User: The target is an acyl-CoA thioesterase from the PVC group.

Target sequence: MEKADTVRFDNYKVIKPEDLNHYGYLFGGKLLQWVDEFSWIAASIEFPNHSFVTLEMDKVEFRRSVRQGAILQFAIEKIYQGRASVKYQVKVFVKNDPAENHHEIFRTNVTFVSVDSNQKIRPIFTH

Starting antibody Fv, numbered sequentially along each chain: VH: QVQLVQSGAEVKKPGASVKVSCKAFGYTFTDHEIHWVRQAPGQGLEWVGWIYPGSGKTNYAQKFQGRVTMTRDTSISTAYMELSRLRSDDTAVYYCAREPKDRLYFDIWGQGTMVTVSS VL: DIQMTQSPSSVSASVGDRVTIACRASESVIIMLNWYQQRPGKAPQLLITAASDLGSGVPSRFSGSGSGTDFTLTINSLQPEDFATYYCQQNQLFHLTFGGGTKLEIK

The predicted pose of the binder on its target:
């Protein structure tokens, strides 16, 4: 297994009314959408001239409610690279809530595979 | 047609070295990896390593590190695998196989080269 | 290195039977798993790549499934030419490894 150069990608979101469920908390599906999108962006920046599709996302639990006006930081780091796959760890922090400021509220890993124009797996070429 | 043609059978004594050749036909030799896989009589397949002919970069299975050297001569589209300090358990058929640059499998195999190591 | 374990090591079956061969990886290979077929006296040939994608010209009676550490090759309605040895092979890491093989014999 090759060691990855440590490159961290950060994205931020402010939680708006349209992001909420009927209880007034961030809709879990929105969070997952951003997690996938931001990790895909990280992969695409790190490995230009490659096309990636999401293969899997690790199990997640929605244990903490997120309210309107929260500012989320999505901290993304590559933790694995295979011959045609990359895995990114995504940690999410609330940045504007002192009760949550030092604790991550969500974590998962997202695995991408490199594909050709016919959606067939191809190697990540780094020779 | 695309093919890989290997050198003929070899009989060696323990402690000697053997160098097997694999000549590529019908494609751009420098574009695709060449892998080496061996198979002892009645046994399974064992990956030995690969070479990328475009750069000469190699990667060897840990078991063979220090005993195997893979090289190529791009002017004659030929890859080589040399195994040194031979012992009787190196007796096997040695295959070369092509892994296309945009694939993750071996699509073309050589016919195999029997290497027999005996006293 | 990732160790690949195949079971069974051999199986006897008749033409027309359905056969299932298992392959287990010592750690996740995601879907980076190939199956090769080797007929007696011949070099191996690709059967399945990426756990489930049939190789070019491979009959539809062959199928592959699985992800992570557990993989299965299935052959529906065996034909005489299917009596061969089958190998799984992981290519998730840069050091490739093969399973020990499963020999499919005529009952």

Advisor: The structures and binding changes described here are computed predictions, not measurements.

User: What comes of heavy-chain leucine 104 to valine with light-chain leucine 93 to methionine?

Advisor: The mutant ranks about level with the starting design, which remains the parent. Heavy-chain Leu104 rests against target Arg83 and Pro123; valine keeps Pro123 but trades Arg83 for Ile121 and Arg122. Light-chain Leu93 only grazes target Arg83, whereas methionine lies against Tyr80.

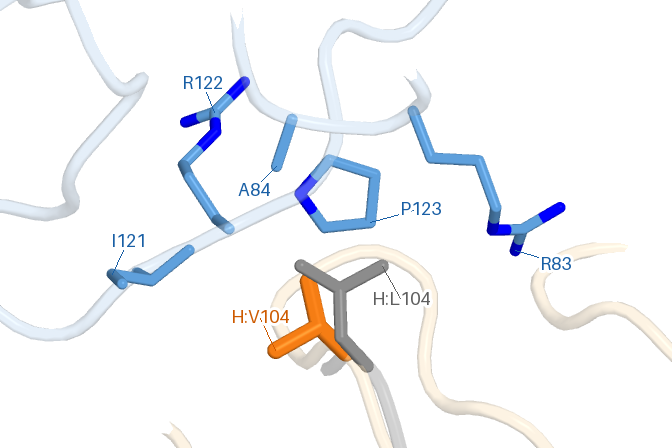
Heavy-chain leucine 104 to valine, old side chain gray and new orange, with target residues including Arg83 and Pro123 in blue. Each close-up shows one of several predicted models, with close polar atoms joined by dashes; some don't hold up in repeat predictions, and the text doesn't count them.

User: And heavy-chain lysine 101 to glutamate with arginine 103 to threonine?

Advisor: This pair is expected to hurt. Both positions merely brush target Pro123 before and after, so the contacts offer no explanation. Removing two positive charges and adding a negative one may matter at longer range.

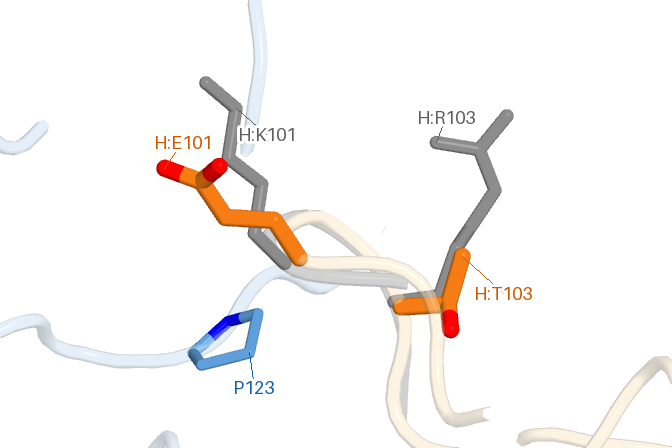
Heavy-chain lysine 101 to glutamate and arginine 103 to threonine, beside target Pro123.

User: What about light-chain isoleucine 30 to leucine with methionine 32 to phenylalanine?

Advisor: Predicted binding is essentially unchanged. Either side chain at position 30 meets target Leu55. Phenylalanine covers the same nonpolar target patch as methionine, Ala84, Val113 and Ile121, and adds Ser85 without evident benefit.

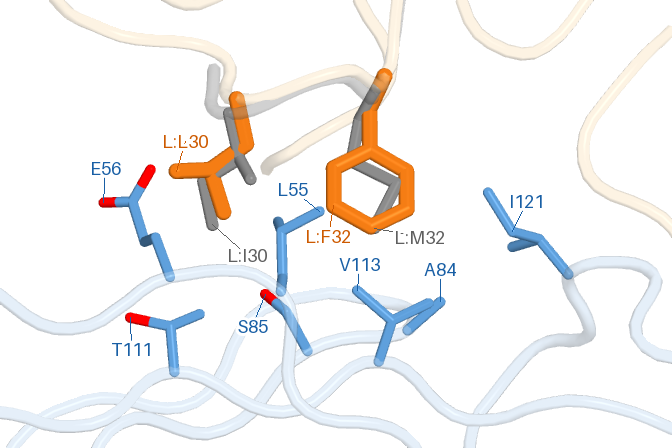
Light-chain isoleucine 30 to leucine and methionine 32 to phenylalanine, near target Leu55, Ala84, Val113 and Ile121.

User: How about light-chain glutamine 92 to glutamate with phenylalanine 94 to aspartate?

Advisor: This mutant ranks higher and becomes the parent. Glutamate keeps glutamine's hydrogen bond to target Ser85 and its backbone bond to Arg83, and adds packing and a hydrogen bond with Tyr80. Phenylalanine lies against target Gly82 and Arg83, while aspartate forms a salt bridge with that arginine. Acidic groups plausibly suit this positively charged loop, though neither replacement can be credited alone.

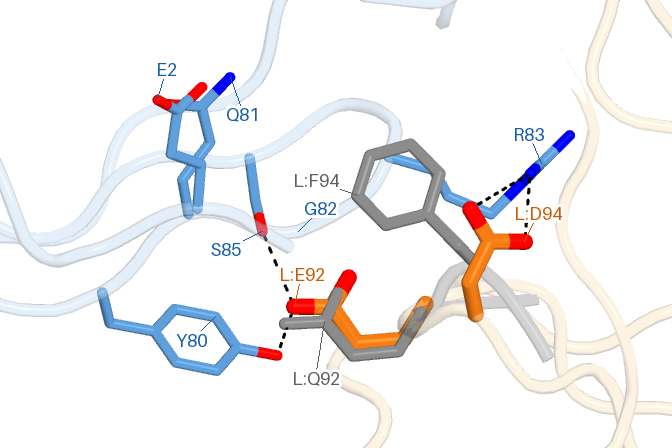
Light-chain glutamine 92 to glutamate and phenylalanine 94 to aspartate, near target Tyr80, Arg83 and Ser85.

User: What of heavy-chain arginine 103 to tyrosine with light-chain methionine 32 to phenylalanine?

Advisor: The mutant is predicted to bind much more weakly. In this parent, heavy-chain Arg103 forms a salt bridge with target Asp116; tyrosine loses it and just skims Pro123. Light-chain Phe32 again adds target Ser85 to methionine's contacts. Since phenylalanine is tolerated in the earlier pair, the lost bridge is the likelier cause.

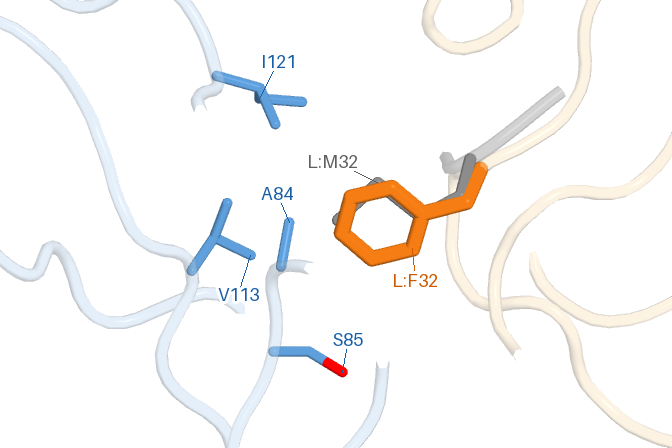
Light-chain methionine 32 to phenylalanine, with target Ala84, Ser85, Val113 and Ile121.

User: And heavy-chain glutamate 99 to arginine with arginine 103 to lysine?

Advisor: It ranks lower. Position 99 goes from a salt bridge with target Arg83 to a probably repulsive positive charge beside it, and light-chain Leu96 loses contact with that arginine. Lysine at 103, although still positive, fails to keep the bridge to target Asp116.

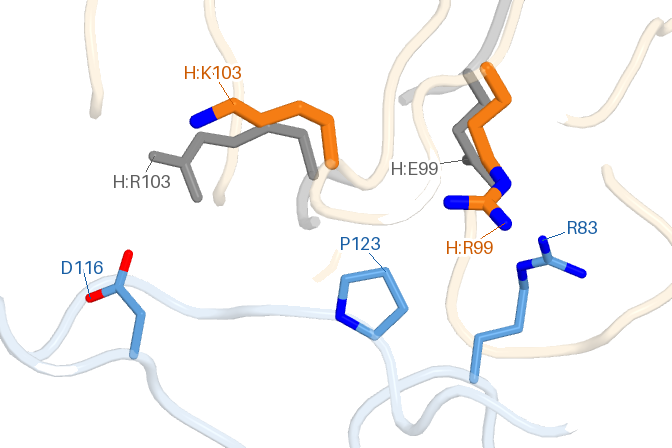
Heavy-chain glutamate 99 to arginine and arginine 103 to lysine, with target Arg83, Asp116 and Pro123.

User: What does light-chain glutamate 92 to tryptophan do?

Advisor: This replacement is expected to hurt. Tryptophan leans on target Ser85 but gives up glutamate's hydrogen bonds to Tyr80, Ser85 and the Arg83 backbone. Heavy-chain Arg103 also loses target Asp116, and light-chain Met32 loses target Val113, suggesting that the bulky ring unsettles more than its own polar site.

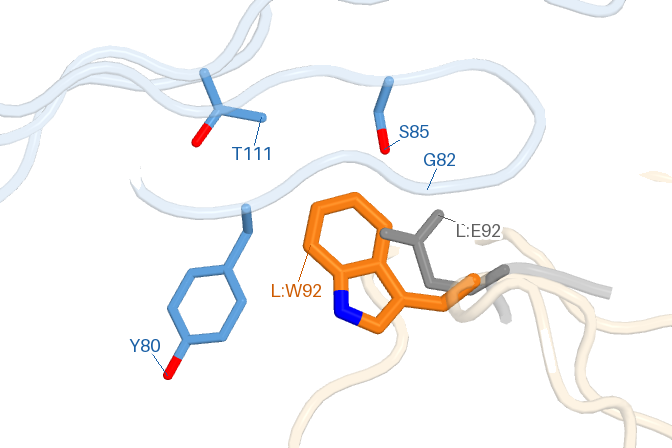
Light-chain glutamate 92 to tryptophan, near target Tyr80 and Ser85.

User: How does heavy-chain glutamate 99 to leucine fare with light-chain methionine 32 to leucine?

Advisor: The ranking hardly moves. Target Arg83 loses its salt bridges to heavy-chain Glu99 and light-chain Asp94, and light-chain Leu32 keeps only Ile121 of methionine's target patch. New contacts from light-chain Glu92 to target Gly82 and the backbone of Arg83 and Ala84 may compensate. Those bridges seem dispensable here.

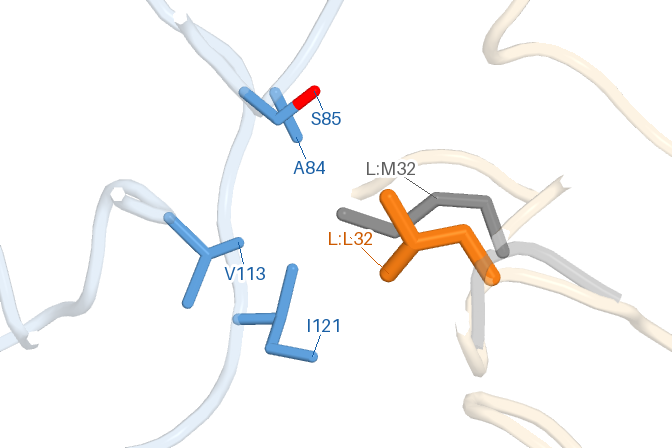
Light-chain methionine 32 to leucine, with target Ala84, Val113 and Ile121.

User: And heavy-chain lysine 57 to isoleucine?

Advisor: No real change is expected, so the parent stays. Lysine only grazes target His127 and isoleucine makes no lasting contact, which suggests a peripheral position.

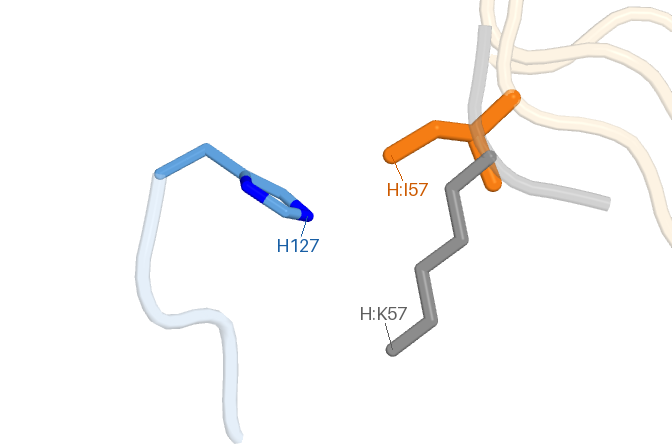
Heavy-chain lysine 57 to isoleucine, with target His127.

User: What about heavy-chain aspartate 102 to arginine with light-chain glutamate 92 to glutamine?

Advisor: Weaker binding is predicted. Aspartate lightly touches target Ile121, Arg122 and Pro123; arginine brings a like charge near Arg122, and neighboring heavy-chain Arg103 loses its bridge to target Asp116. Glutamine preserves glutamate's contacts, so repulsion is a reasonable suspect, although the charge lost at 92 could contribute.

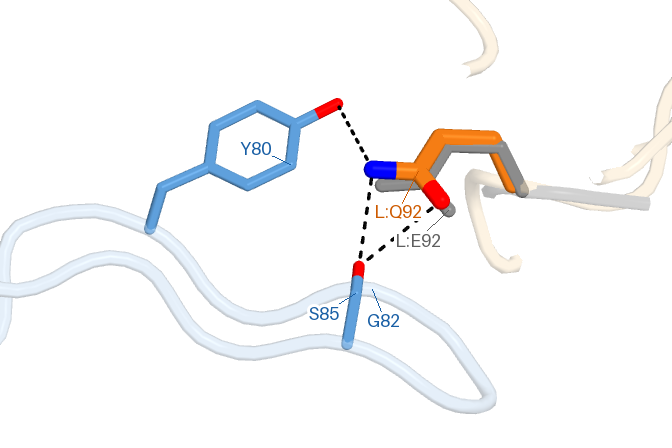
Light-chain glutamate 92 to glutamine, near target Tyr80, Gly82 and Ser85.

User: How about light-chain isoleucine 30 to valine with isoleucine 31 to valine?

Advisor: Together they are expected to help, and this mutant is the new parent. Position 30 stays on target Leu55, while position 31 shifts from target Ile121 to join it. Smaller branched side chains may fit more comfortably around that leucine, but their separate contributions are unknown.

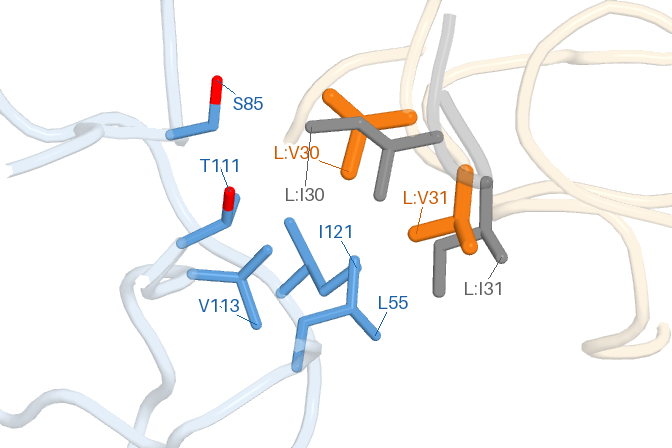
Light-chain isoleucine 30 to valine and isoleucine 31 to valine, with target Leu55 and Ile121.

User: What of heavy-chain arginine 103 to methionine with light-chain glutamate 92 to methionine?

Advisor: This mutant ranks far lower. Methionine at 103 cannot form the salt bridge to target Asp116. At 92 it keeps the backbone bond to target Arg83 but drops Tyr80 and Ser85. Light-chain Val31 and Met32 also lose target Leu55 and Val113, respectively. Removing polar anchors from both chains at once may explain the large drop.

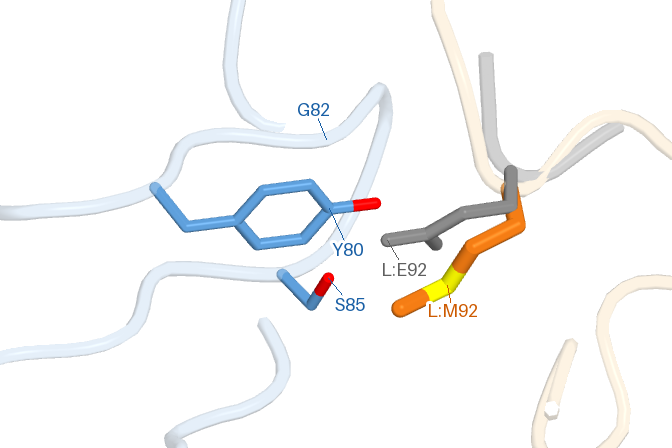
Light-chain glutamate 92 to methionine, near target Tyr80, Gly82 and Ser85.

User: And light-chain asparagine 91 to valine?

Advisor: The mutant is predicted to bind more tightly and takes over as the parent. Both side chains scarcely reach target Arg83, and heavy-chain Glu33 loses its salt bridge to that residue, so the contacts do not account for the gain.

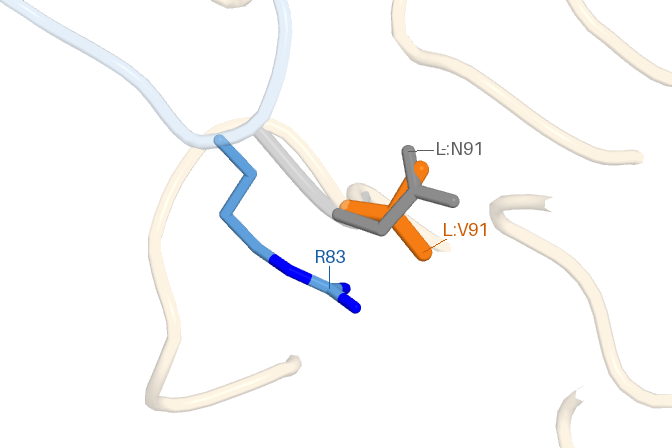
Light-chain asparagine 91 to valine, beside target Arg83.

User: What comes of light-chain valine 30 to isoleucine with valine 91 to leucine?

Advisor: These replacements are expected to hurt. Position 30 keeps target Ser85 but exchanges Leu55 for Tyr80, and light-chain Val31 moves from target Leu55 to Val113. Position 91 still only brushes target Arg83, though heavy-chain Glu33 regains its bridge there. Leaving Leu55 may be the cost, but either enlargement could be responsible.

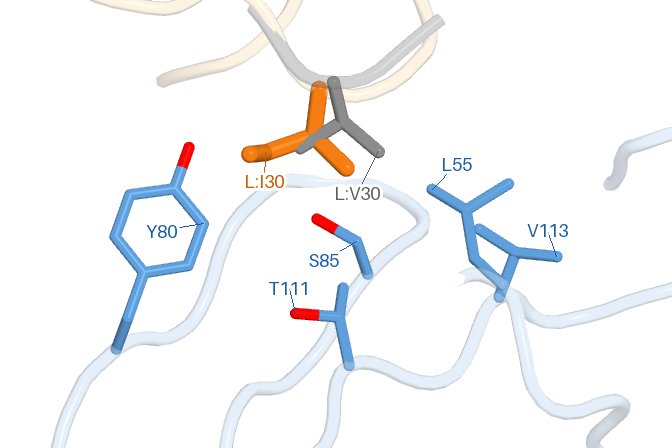
Light-chain valine 30 to isoleucine, with target Leu55, Tyr80 and Ser85.

User: How about heavy-chain tyrosine 52 to histidine with light-chain glutamate 92 to threonine?

Advisor: It ranks lower than the parent. Histidine sits against target His127 as tyrosine does. Threonine retains the backbone bond to target Arg83 but seems too short for glutamate's hydrogen bonds to Tyr80 and Ser85, which makes it the likelier cause.

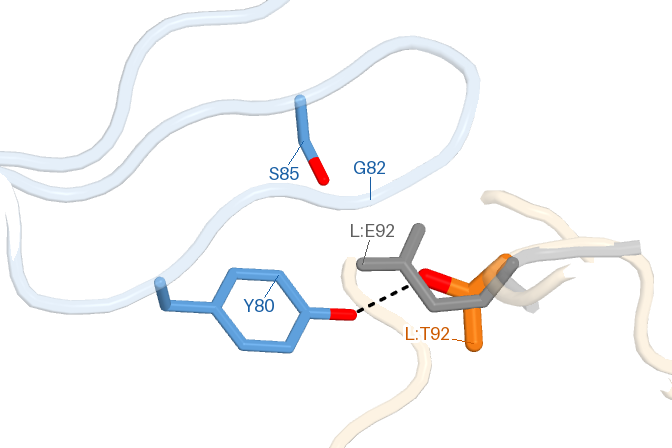
Light-chain glutamate 92 to threonine, near target Tyr80, Gly82 and Ser85.

User: And heavy-chain tryptophan 50 to leucine with leucine 104 to asparagine?

Advisor: Much weaker binding is predicted. Target His127 loses its contact with position 50, and with heavy-chain Glu33 and Tyr52 as well, so the tryptophan ring may organize that cluster. Polar asparagine at 104 keeps target Pro123 but not leucine's contact with Arg83, and may share the blame.

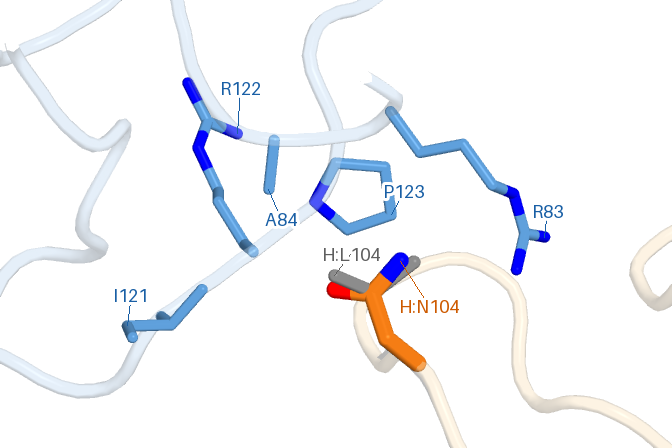
Heavy-chain leucine 104 to asparagine, near target Arg83 and Pro123.

User: Which design ranks highest overall?

Advisor: The current parent, which ranks far higher than the start and has a confidently predicted interface. It carries five light-chain replacements: isoleucine 30 to valine, isoleucine 31 to valine, asparagine 91 to valine, glutamine 92 to glutamate and phenylalanine 94 to aspartate.

Its sequence: VH: QVQLVQSGAEVKKPGASVKVSCKAFGYTFTDHEIHWVRQAPGQGLEWVGWIYPGSGKTNYAQKFQGRVTMTRDTSISTAYMELSRLRSDDTAVYYCAREPKDRLYFDIWGQGTMVTVSS VL: DIQMTQSPSSVSASVGDRVTIACRASESVVVMLNWYQQRPGKAPQLLITAASDLGSGVPSRFSGSGSGTDFTLTINSLQPEDFATYYCQQVELDHLTFGGGTKLEIK

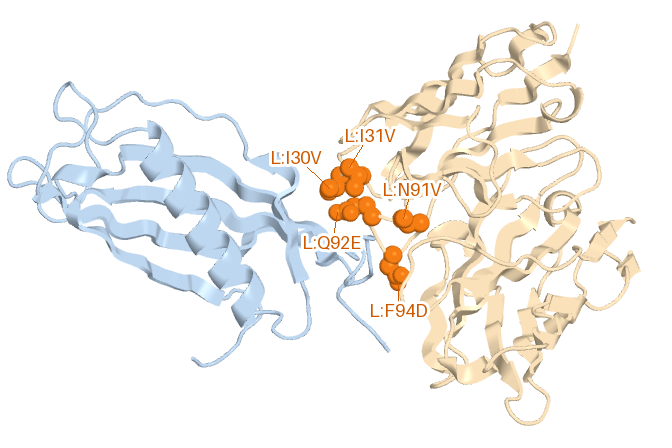
The whole final complex, target pale blue and binder pale orange, with side chains that differ from the start as orange spheres.

User: What does this target want from a binder?

Advisor: On the light chain, the predictions favor glutamate at 92, long and polar enough to hydrogen-bond target Tyr80 and Ser85 while its backbone pairs with Arg83. They favor valines at 30 and 31 against target Leu55, valine at 91, and a nonpolar residue at 32 by target Ala84, Val113 and Ile121. Light-chain Asp94 is supported only alongside Glu92, and its salt bridge is not among the final contacts.

On the heavy chain, they favor keeping Arg103 for target Asp116, a nonpolar residue at 104 against target Pro123, and Glu33, Trp50 and Tyr52 around target His127. Heavy-chain Glu99 pairs with target Arg83, though leucine is tolerated there in one combination.

The predictions, mostly from paired replacements, argue against new positive charges near target Arg83 or Arg122, against short or hydrophobic side chains at light-chain 92, and against shrinking heavy-chain Trp50 while making Leu104 polar.